The binder covers a sheet of strands on its target, an FBD domain-containing protein from Prunus, along with a neighbouring loop. This surface mixes nonpolar side chains with polar and charged ones.

Target sequence: MPPPLNNVCSLDLRIGNVVDELVPAMVSLFRGMPNLCNMLINTKPPLDDPKSNTSGFNTGYWKMQNLAFINQLKDVTIKLFDGSNGVELVRYMLECAQNLEKMLIICLPQNLDDNMRRLDESKKISRATVLFHESRDFLL

The binder is a nanobody of 116 residues, with three binding loops, CDR1 to CDR3, on a supporting framework.

Starting sequence: QVQLVESGGGLVRTGGSLRLSCAASGSDVDFALTKWYRQAPGLQREWIATIFSSDSPRYASSVEGRFTGSRENEETVYLYLNNLEPEDTAVYYCEVLDWRGEETYWGQGTQVTVSS

Co-folded model of the target and the binder:
């Protein structure tokens, strides 16, 4: 049984799109980091695999995992691509991270308005400063 | 009024090093995102680096391994240019997203010239 990573506060997770196959692995990773407070997600070009599903997990899935890091999370930067898995993870963070201070959400230009609309209600729940920024660059 | 000032450019020989600075003046800011660009004469502006408030930099392939970005504090970011080559000659610009606003700020640029 591997020990948890109690001394990890910052995670730089370099992935493309949040595809269905990655979500359970991300849950396992975060479960091992109960004191995580700073998170940066996504700097690689998304995989162009038309068979990949990107919408298999909703915010309820994340809530059911009872992840301890959500109570410590303060700063998040995440880039969103097509599909809803990333948006649903952001919704979970906005709704459940009571100590969240800052969130930067970077969107592809074509997705910016839709993502802002989909997250509008969750943003109102959070006390964090939330910024949306559009960028075409695969790097955030 | 926020003003960004790039500094640290100059003339340097091939293989040399410089430290560029992107700093805010005049008001209290907190950099959410800093991007570095460069523009050589007659070419389009090229993205070269991004530095986040979490201090996890990203680089274009053309400079990775030679350039290093770091955040000094809420109002200042550095870009270290190492092993410079003549093709690195350009005006270097920073673009900053501040946590208080939706728009970005640009500096005036700083000239880097690399001689043989």
């Amino acid at each position: 049984m591997p020990p948890p990573l109690n001394n990890v506060c910052s995670l730089d997770l370099r992935i493309g799109n949040v595809v269905d196959e990655l979500v359970p692995a991300m849950v396992s990773l975060f479960r091992g980091m109960p004191n995580l407070c700073n998170m940066l997600i996504n700097t690689k070009p998304p995989l162009d695999d038309p068979k990949s599903n990107t919408s298999g997990f909703n915010t309820g899935y994340w809530k059911m995992q009872n992840l301890a890091f959500i109570n410590q999370l303060k700063d998040v930067t995440i880039k969103l691509f097509d599909g809803s898995n990333g948006v649903e993870l952001v919704r979970y963070m906005l709704e459940c991270a009571q100590n969240l201070e800052k969130m930067l959400i970077i969107c592809l230009p074509q997705n910016l308005d839709d993502n802002m609309r989909r997250l509008d209600e969750s943003k109102k729940i959070s006390r964090a400063t939330v910024l949306f920024h559009e960028s075409r660059d695969f790097l955030l | 009024q926020v003003q960004l000032v790039e500094s640290g450019g100059g003339l340097v020989r091939t293989g040399g090093s410089l430290r560029l600075s992107c700093a805010a003046s005049g008001s209290d800011v907190d950099f959410a995102l800093t991007k570095w660009y460069r523009q050589a004469p007659g070419l389009q502006r090229e993205w070269i680096a991004t530095i986040f408030s979490s201090d996890s930099p990203r680089y274009a392939s053309s400079v990775e391994g030679r350039f290093t970005g770091s955040r000094e504090n809420e109002e200042t970011v550095y870009l270290y240019l190492n092993n410079l080559e003549p093709e690195d000659t350009a005006v270097y610009y920073c673009e900053v997203l501040d946590w208080r606003g939706e728009e970005t700020y640009w500096g005036q640029g700083t000239q880097v010239t690399v001689s043989s």

Numbering runs sequentially along each chain and follows no antibody scheme. All structures and binding outcomes here are computed, and none is measured in a laboratory. Each trial alters the current lead, the best design so far, beginning with the starting sequence.

## Trial 1: Trp99 to Tyr

What happens to binding when the binder carries Trp99 to Tyr in CDR3?

Prediction: Binding probably stays level. The tryptophan rests against the target's Lys102, Met103, Leu104 and Leu131. Tyrosine keeps these partners and adds target Thr129, suggesting that either aromatic ring can cover this patch. The current lead keeps Trp99.

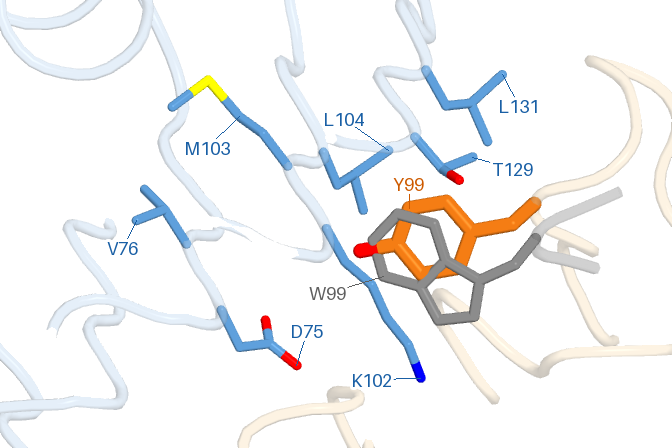
Trp99 to Tyr, with the old side chain gray, the new one orange and target residues, including Lys102, Leu104 and Leu131, blue. These views use one predicted model apiece and draw its polar contacts as dashes; only those that persist from model to model count as bonds in the text.

## Trial 2: Ser56 to Tyr

Would swapping Ser56 to Tyr in CDR2 make a stronger or a weaker candidate?

Prediction: Neither; it seems equivalent. Serine touches target Asp12, whereas tyrosine lies against target Ser10, Leu11 and Leu40, hydrogen bonding to Ser10 and the Leu11 backbone. The wider reach brings no predicted advantage, and Ser56 stays.

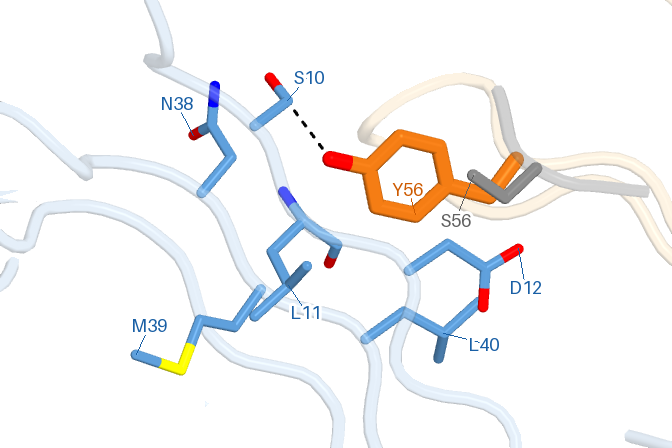
Ser56 to Tyr, with target Ser10, Leu11, Asp12 and Leu40.

## Trial 3: Ala32 to His

How would you sum up the effect of Ala32 to His in CDR1?

Prediction: Greatly reduced binding. Alanine only grazes target Leu104, and the histidine variant cannot be placed reliably on the target. There may be too little room for a ring here. Ala32 stays.

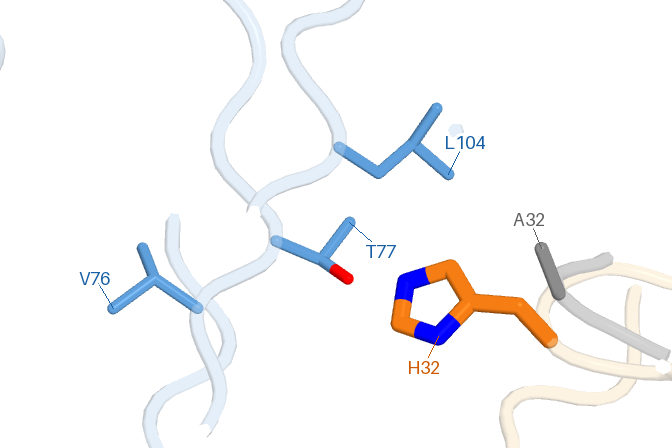
Ala32 to His, overlaid on the earlier design's pose, with target Val76, Thr77 and Leu104.

## Trial 4: Lys35 to His

Is Lys35 to His in CDR1 harmful or helpful?

Prediction: Helpful, apparently. Lysine makes a hydrogen bond to target Ser135 and a salt bridge with Asp137, while histidine only brushes target His133, Arg136 and Leu139. Elsewhere, however, binder Tyr37 and Trp47 meet target Phe138, and binder Glu95 forms a salt bridge with target Arg136. The shorter side chain may let this target loop settle differently. His35 joins the current lead.

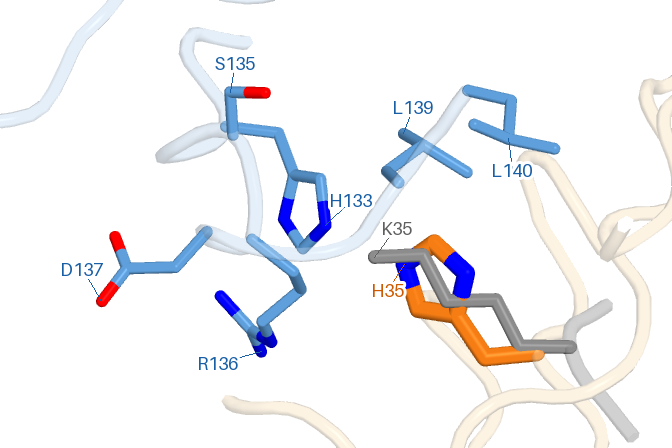
Lys35 to His, with target His133, Ser135, Arg136 and Asp137.

## Trial 5: Asp30 to Glu

If you tried Asp30 to Glu in CDR1, what would you anticipate for binding?

Prediction: Essentially no change. Both acids form a salt bridge with target Lys102, so the extra length of glutamate seems to matter little. Asp30 stays.

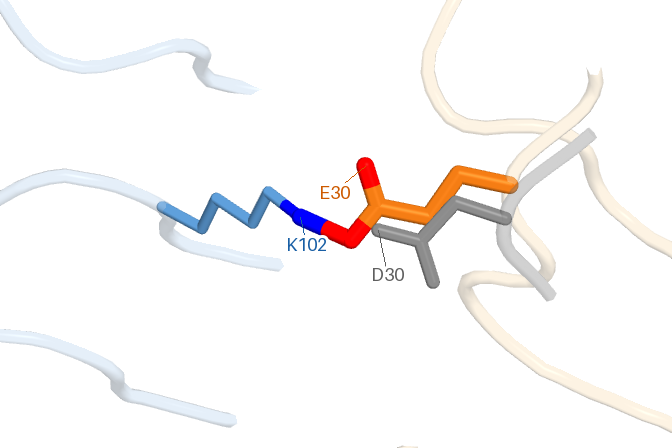
Asp30 to Glu, with target Lys102.

## Trial 6: Phe52 to Tyr and Arg58 to Glu

What happens to binding when CDR2 carries both Phe52 to Tyr and Arg58 to Glu?

Prediction: Binding probably improves. Tyrosine keeps phenylalanine's contacts with target Leu40 and Thr77 and also reaches Ile106. Arginine pairs with target Asp12 but sits near the similarly positive Arg14. Glutamate instead forms salt bridges with target Lys44 and Lys79 and a hydrogen bond to Asn42, though it lies near the negative Asp137.

Better charge matching and broader ring contact are both plausible reasons, and this trial cannot separate them. Both swaps enter the current lead.

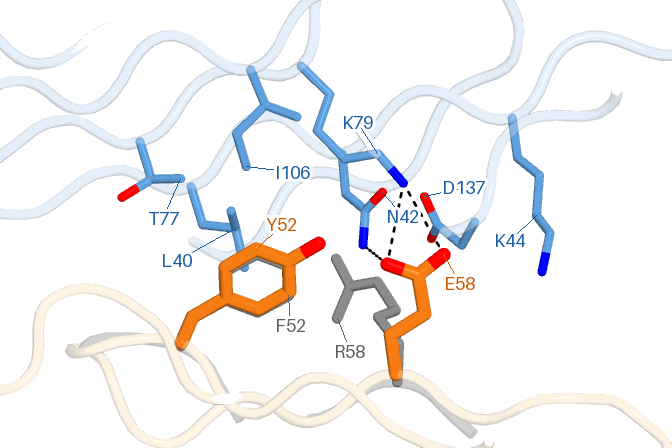
Phe52 to Tyr and Arg58 to Glu, with target Leu40, Asn42, Lys44, Thr77, Lys79 and Ile106.

## Trial 7: Leu33 to Phe

Would Leu33 to Phe in CDR1 give a stronger or a weaker candidate?

Prediction: Much weaker, it seems. Leucine nestles against target Leu104 and His133. Phenylalanine keeps only His133, and binder His35 loses the hydrogen bond it makes to that residue in the current lead. Leucine and phenylalanine are both nonpolar, so shape is the likely problem. Leu33 stays.

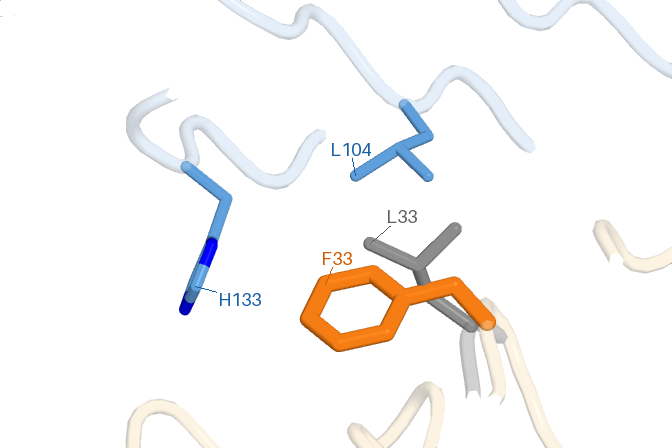
Leu33 to Phe, with target Leu104 and His133.

## Trial 8: Leu33 to Gln and Ser56 to Met

What, in brief, follows from pairing Leu33 to Gln with Ser56 to Met?

Prediction: Sharply reduced binding. In the current lead, Leu33 contacts target Leu104 and His133, and Ser56 hydrogen bonds to target Asp12 and Arg14. The variant has no dependable modelled position. Glutamine brings polarity to a nonpolar contact and methionine removes a hydroxyl, so either could be responsible. Neither is kept.

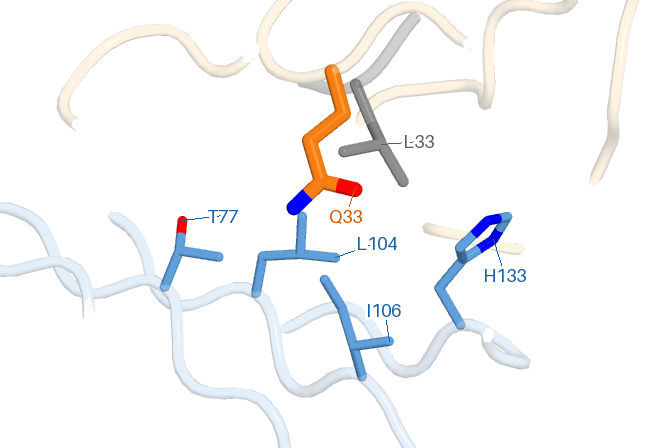
Leu33 to Gln, overlaid on the earlier design's pose, with target Leu104, Ile106 and His133.

## Trial 9: Leu33 to Phe and Asp98 to Asn

Is Leu33 to Phe harmful or helpful when combined with Asp98 to Asn in CDR3?

Prediction: Harmful, apparently. Phenylalanine again loses target Leu104, and the hydrogen bond from binder His35 to target His133 again disappears. Binder residue 98 only skims target Leu131 in either form. The setback is milder than with Phe33 alone, though that faint contact does not explain why. Both swaps are dropped.

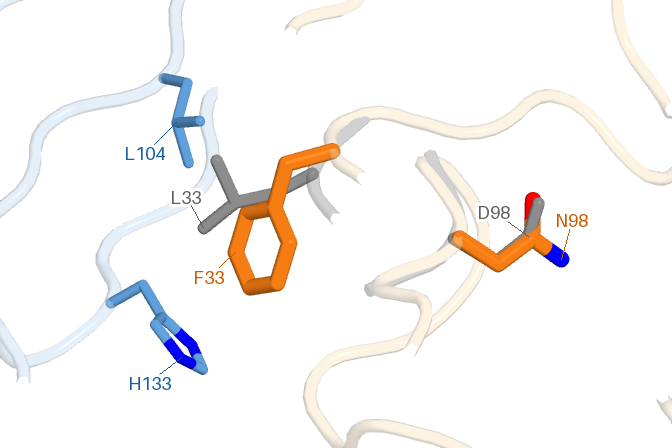
Leu33 to Phe and Asp98 to Asn, with target Leu104 and His133.

## Trial 10: Leu97 to Asn and Trp99 to Met

If you tried Leu97 to Asn with Trp99 to Met in CDR3, what would you expect?

Prediction: A steep decline in binding. Leu97 covers target Leu131 and His133, while Trp99 spans target Lys102 through Leu104 and Leu131. No trustworthy complex emerges for the variant. Loss of nonpolar surface is a reasonable explanation, but neither swap can be singled out. The current lead stands.

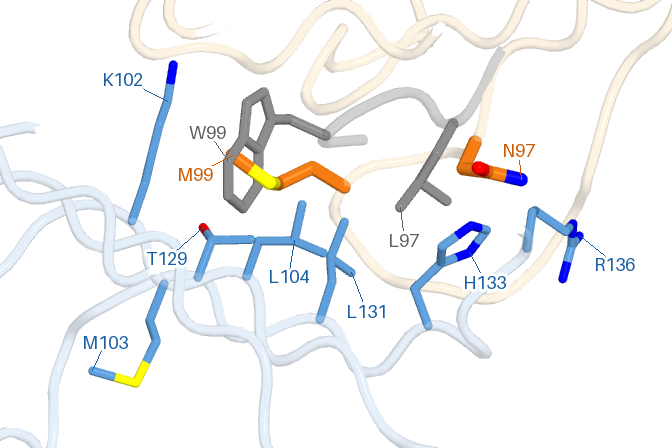
Leu97 to Asn and Trp99 to Met, overlaid on the earlier design's pose, with target Lys102, Leu104, Leu131 and His133.

## Trial 11: Pro57 to Thr

What happens to binding with Pro57 to Thr in CDR2?

Prediction: Binding probably holds steady. Both residues hydrogen bond to target Arg14 through their own backbone, which may be why the side chain makes little difference. Pro57 stays.

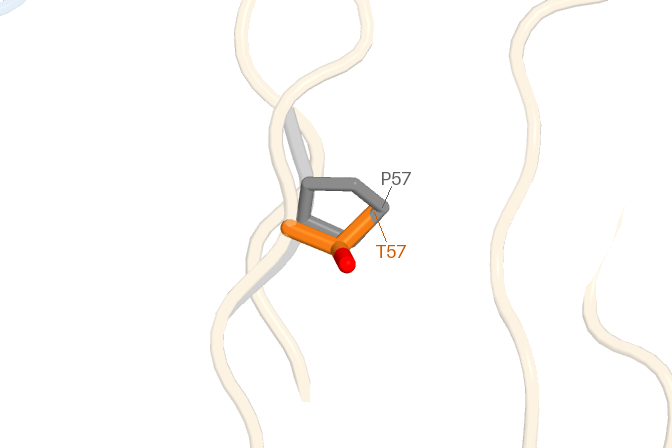
Pro57 to Thr, with no target residue near enough to be drawn.

## Trial 12: Trp99 to Arg

Would the Trp99 to Arg variant be a stronger or a weaker candidate?

Prediction: Far weaker, it seems. Tryptophan lies across target Lys102, Met103, Leu104 and Leu131, but with arginine the binder's placement is uncertain. A positive charge probably suits this largely nonpolar patch poorly, especially beside a lysine, whereas tyrosine preserves an aromatic face. Trp99 stays.

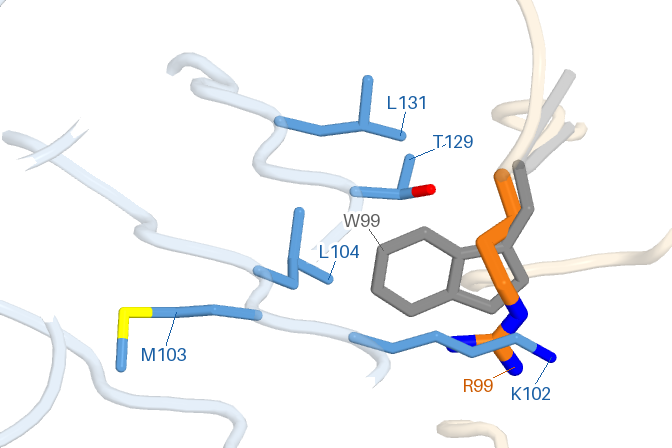
Trp99 to Arg, overlaid on the earlier design's pose, with target Lys102, Met103, Leu104 and Leu131.

## Trial 13: Ser53 to Thr

How would you summarise the consequence of Ser53 to Thr in CDR2?

Prediction: Unaltered binding. Serine makes only glancing contact with target Thr77, and threonine has no consistent partner on the target. Neither seems to contribute much, and Ser53 stays.

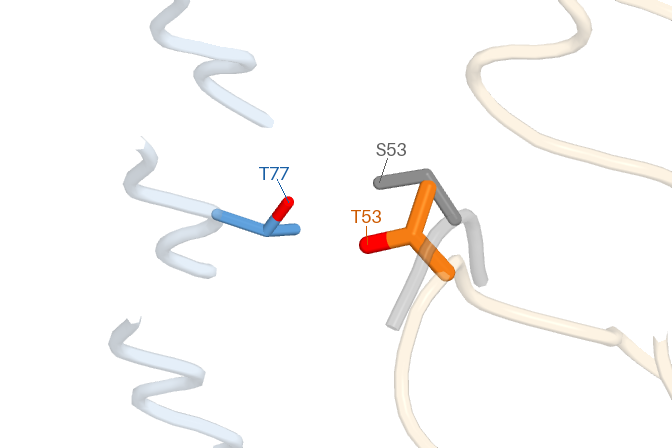
Ser53 to Thr, with target Thr77.

## Trial 14: Asp98 to Ile

Is Asp98 to Ile in CDR3 harmful or helpful?

Prediction: Helpful, apparently. Like aspartate, isoleucine hardly reaches target Leu131, and the new contacts arise nearby. Binder Leu97 now meets target Leu104, while binder Glu102 leans on target Leu131 and hydrogen bonds to the backbone of target Phe132. The swap may favor a loop shape that fits the sheet more closely. Ile98 joins the current lead.

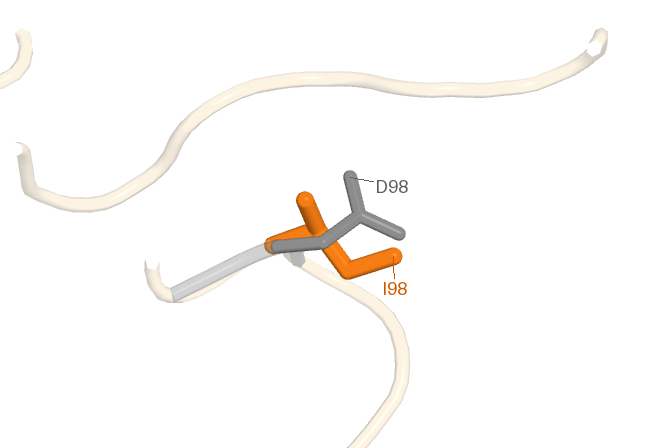
Asp98 to Ile, with no target residue near enough to be drawn.

## Trial 15: Leu33 to Ala and Pro57 to Asn

If you tried Leu33 to Ala together with Pro57 to Asn, what would you anticipate?

Prediction: A decline in binding. Leucine now touches target Leu104, Ile106 and His133, whereas alanine scarcely reaches Leu104. The CDR3 contacts gained with Ile98 also vanish. Asparagine keeps the backbone hydrogen bond to target Arg14, so the contacts point toward the alanine, although neither swap is tested alone. Both are dropped.

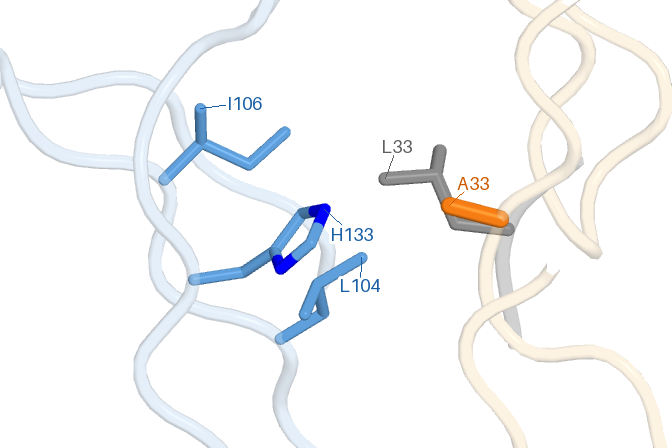
Leu33 to Ala, with target Leu104, Ile106 and His133.

## What the predictions favor

The best design overall comes from trial 14 and carries Lys35 to His, Phe52 to Tyr, Arg58 to Glu and Asp98 to Ile. It is predicted to be a far better candidate than the start, with a confidently modelled interface.

Final sequence: QVQLVESGGGLVRTGGSLRLSCAASGSDVDFALTHWYRQAPGLQREWIATIYSSDSPEYASSVEGRFTGSRENEETVYLYLNNLEPEDTAVYYCEVLIWRGEETYWGQGTQVTVSS

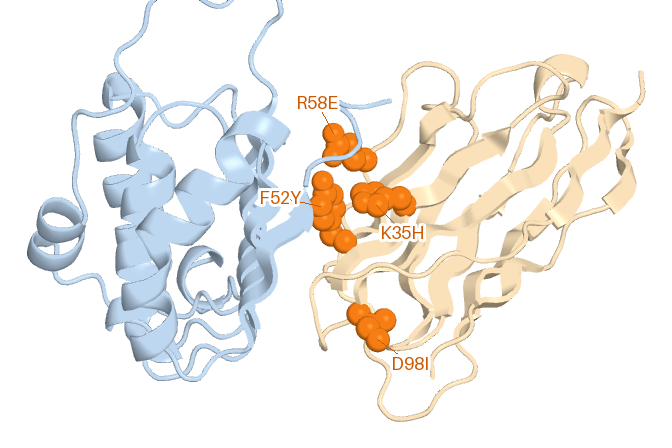
The final complex, with the target pale blue, the binder pale orange and side chains that differ from the start as orange spheres.

The predictions favor a binder that covers the target's Leu104, Ile106, Leu131 and His133 with well-fitted nonpolar side chains: leucine at binder positions 33 and 97, and tryptophan or tyrosine at 99. Isoleucine at 98 and histidine at 35 appear to help partly through their neighbours' contacts.

Around this core, they favor binder acids facing the target's positive residues: Asp or Glu at 30 for Lys102, Glu95 for Arg136, and Glu58 for Lys44 and Lys79. Glu58 is supported only together with binder Tyr52, which covers target Leu40, Thr77 and Ile106. Binder positions 53, 56 and 57 each tolerate the swap tried there alone, without gain.

The predictions argue against histidine at binder position 32, phenylalanine at 33 and arginine at 99. Less directly, the paired swaps warn against a tiny or polar residue at 33, and against giving up Leu97 and the ring at 99 together.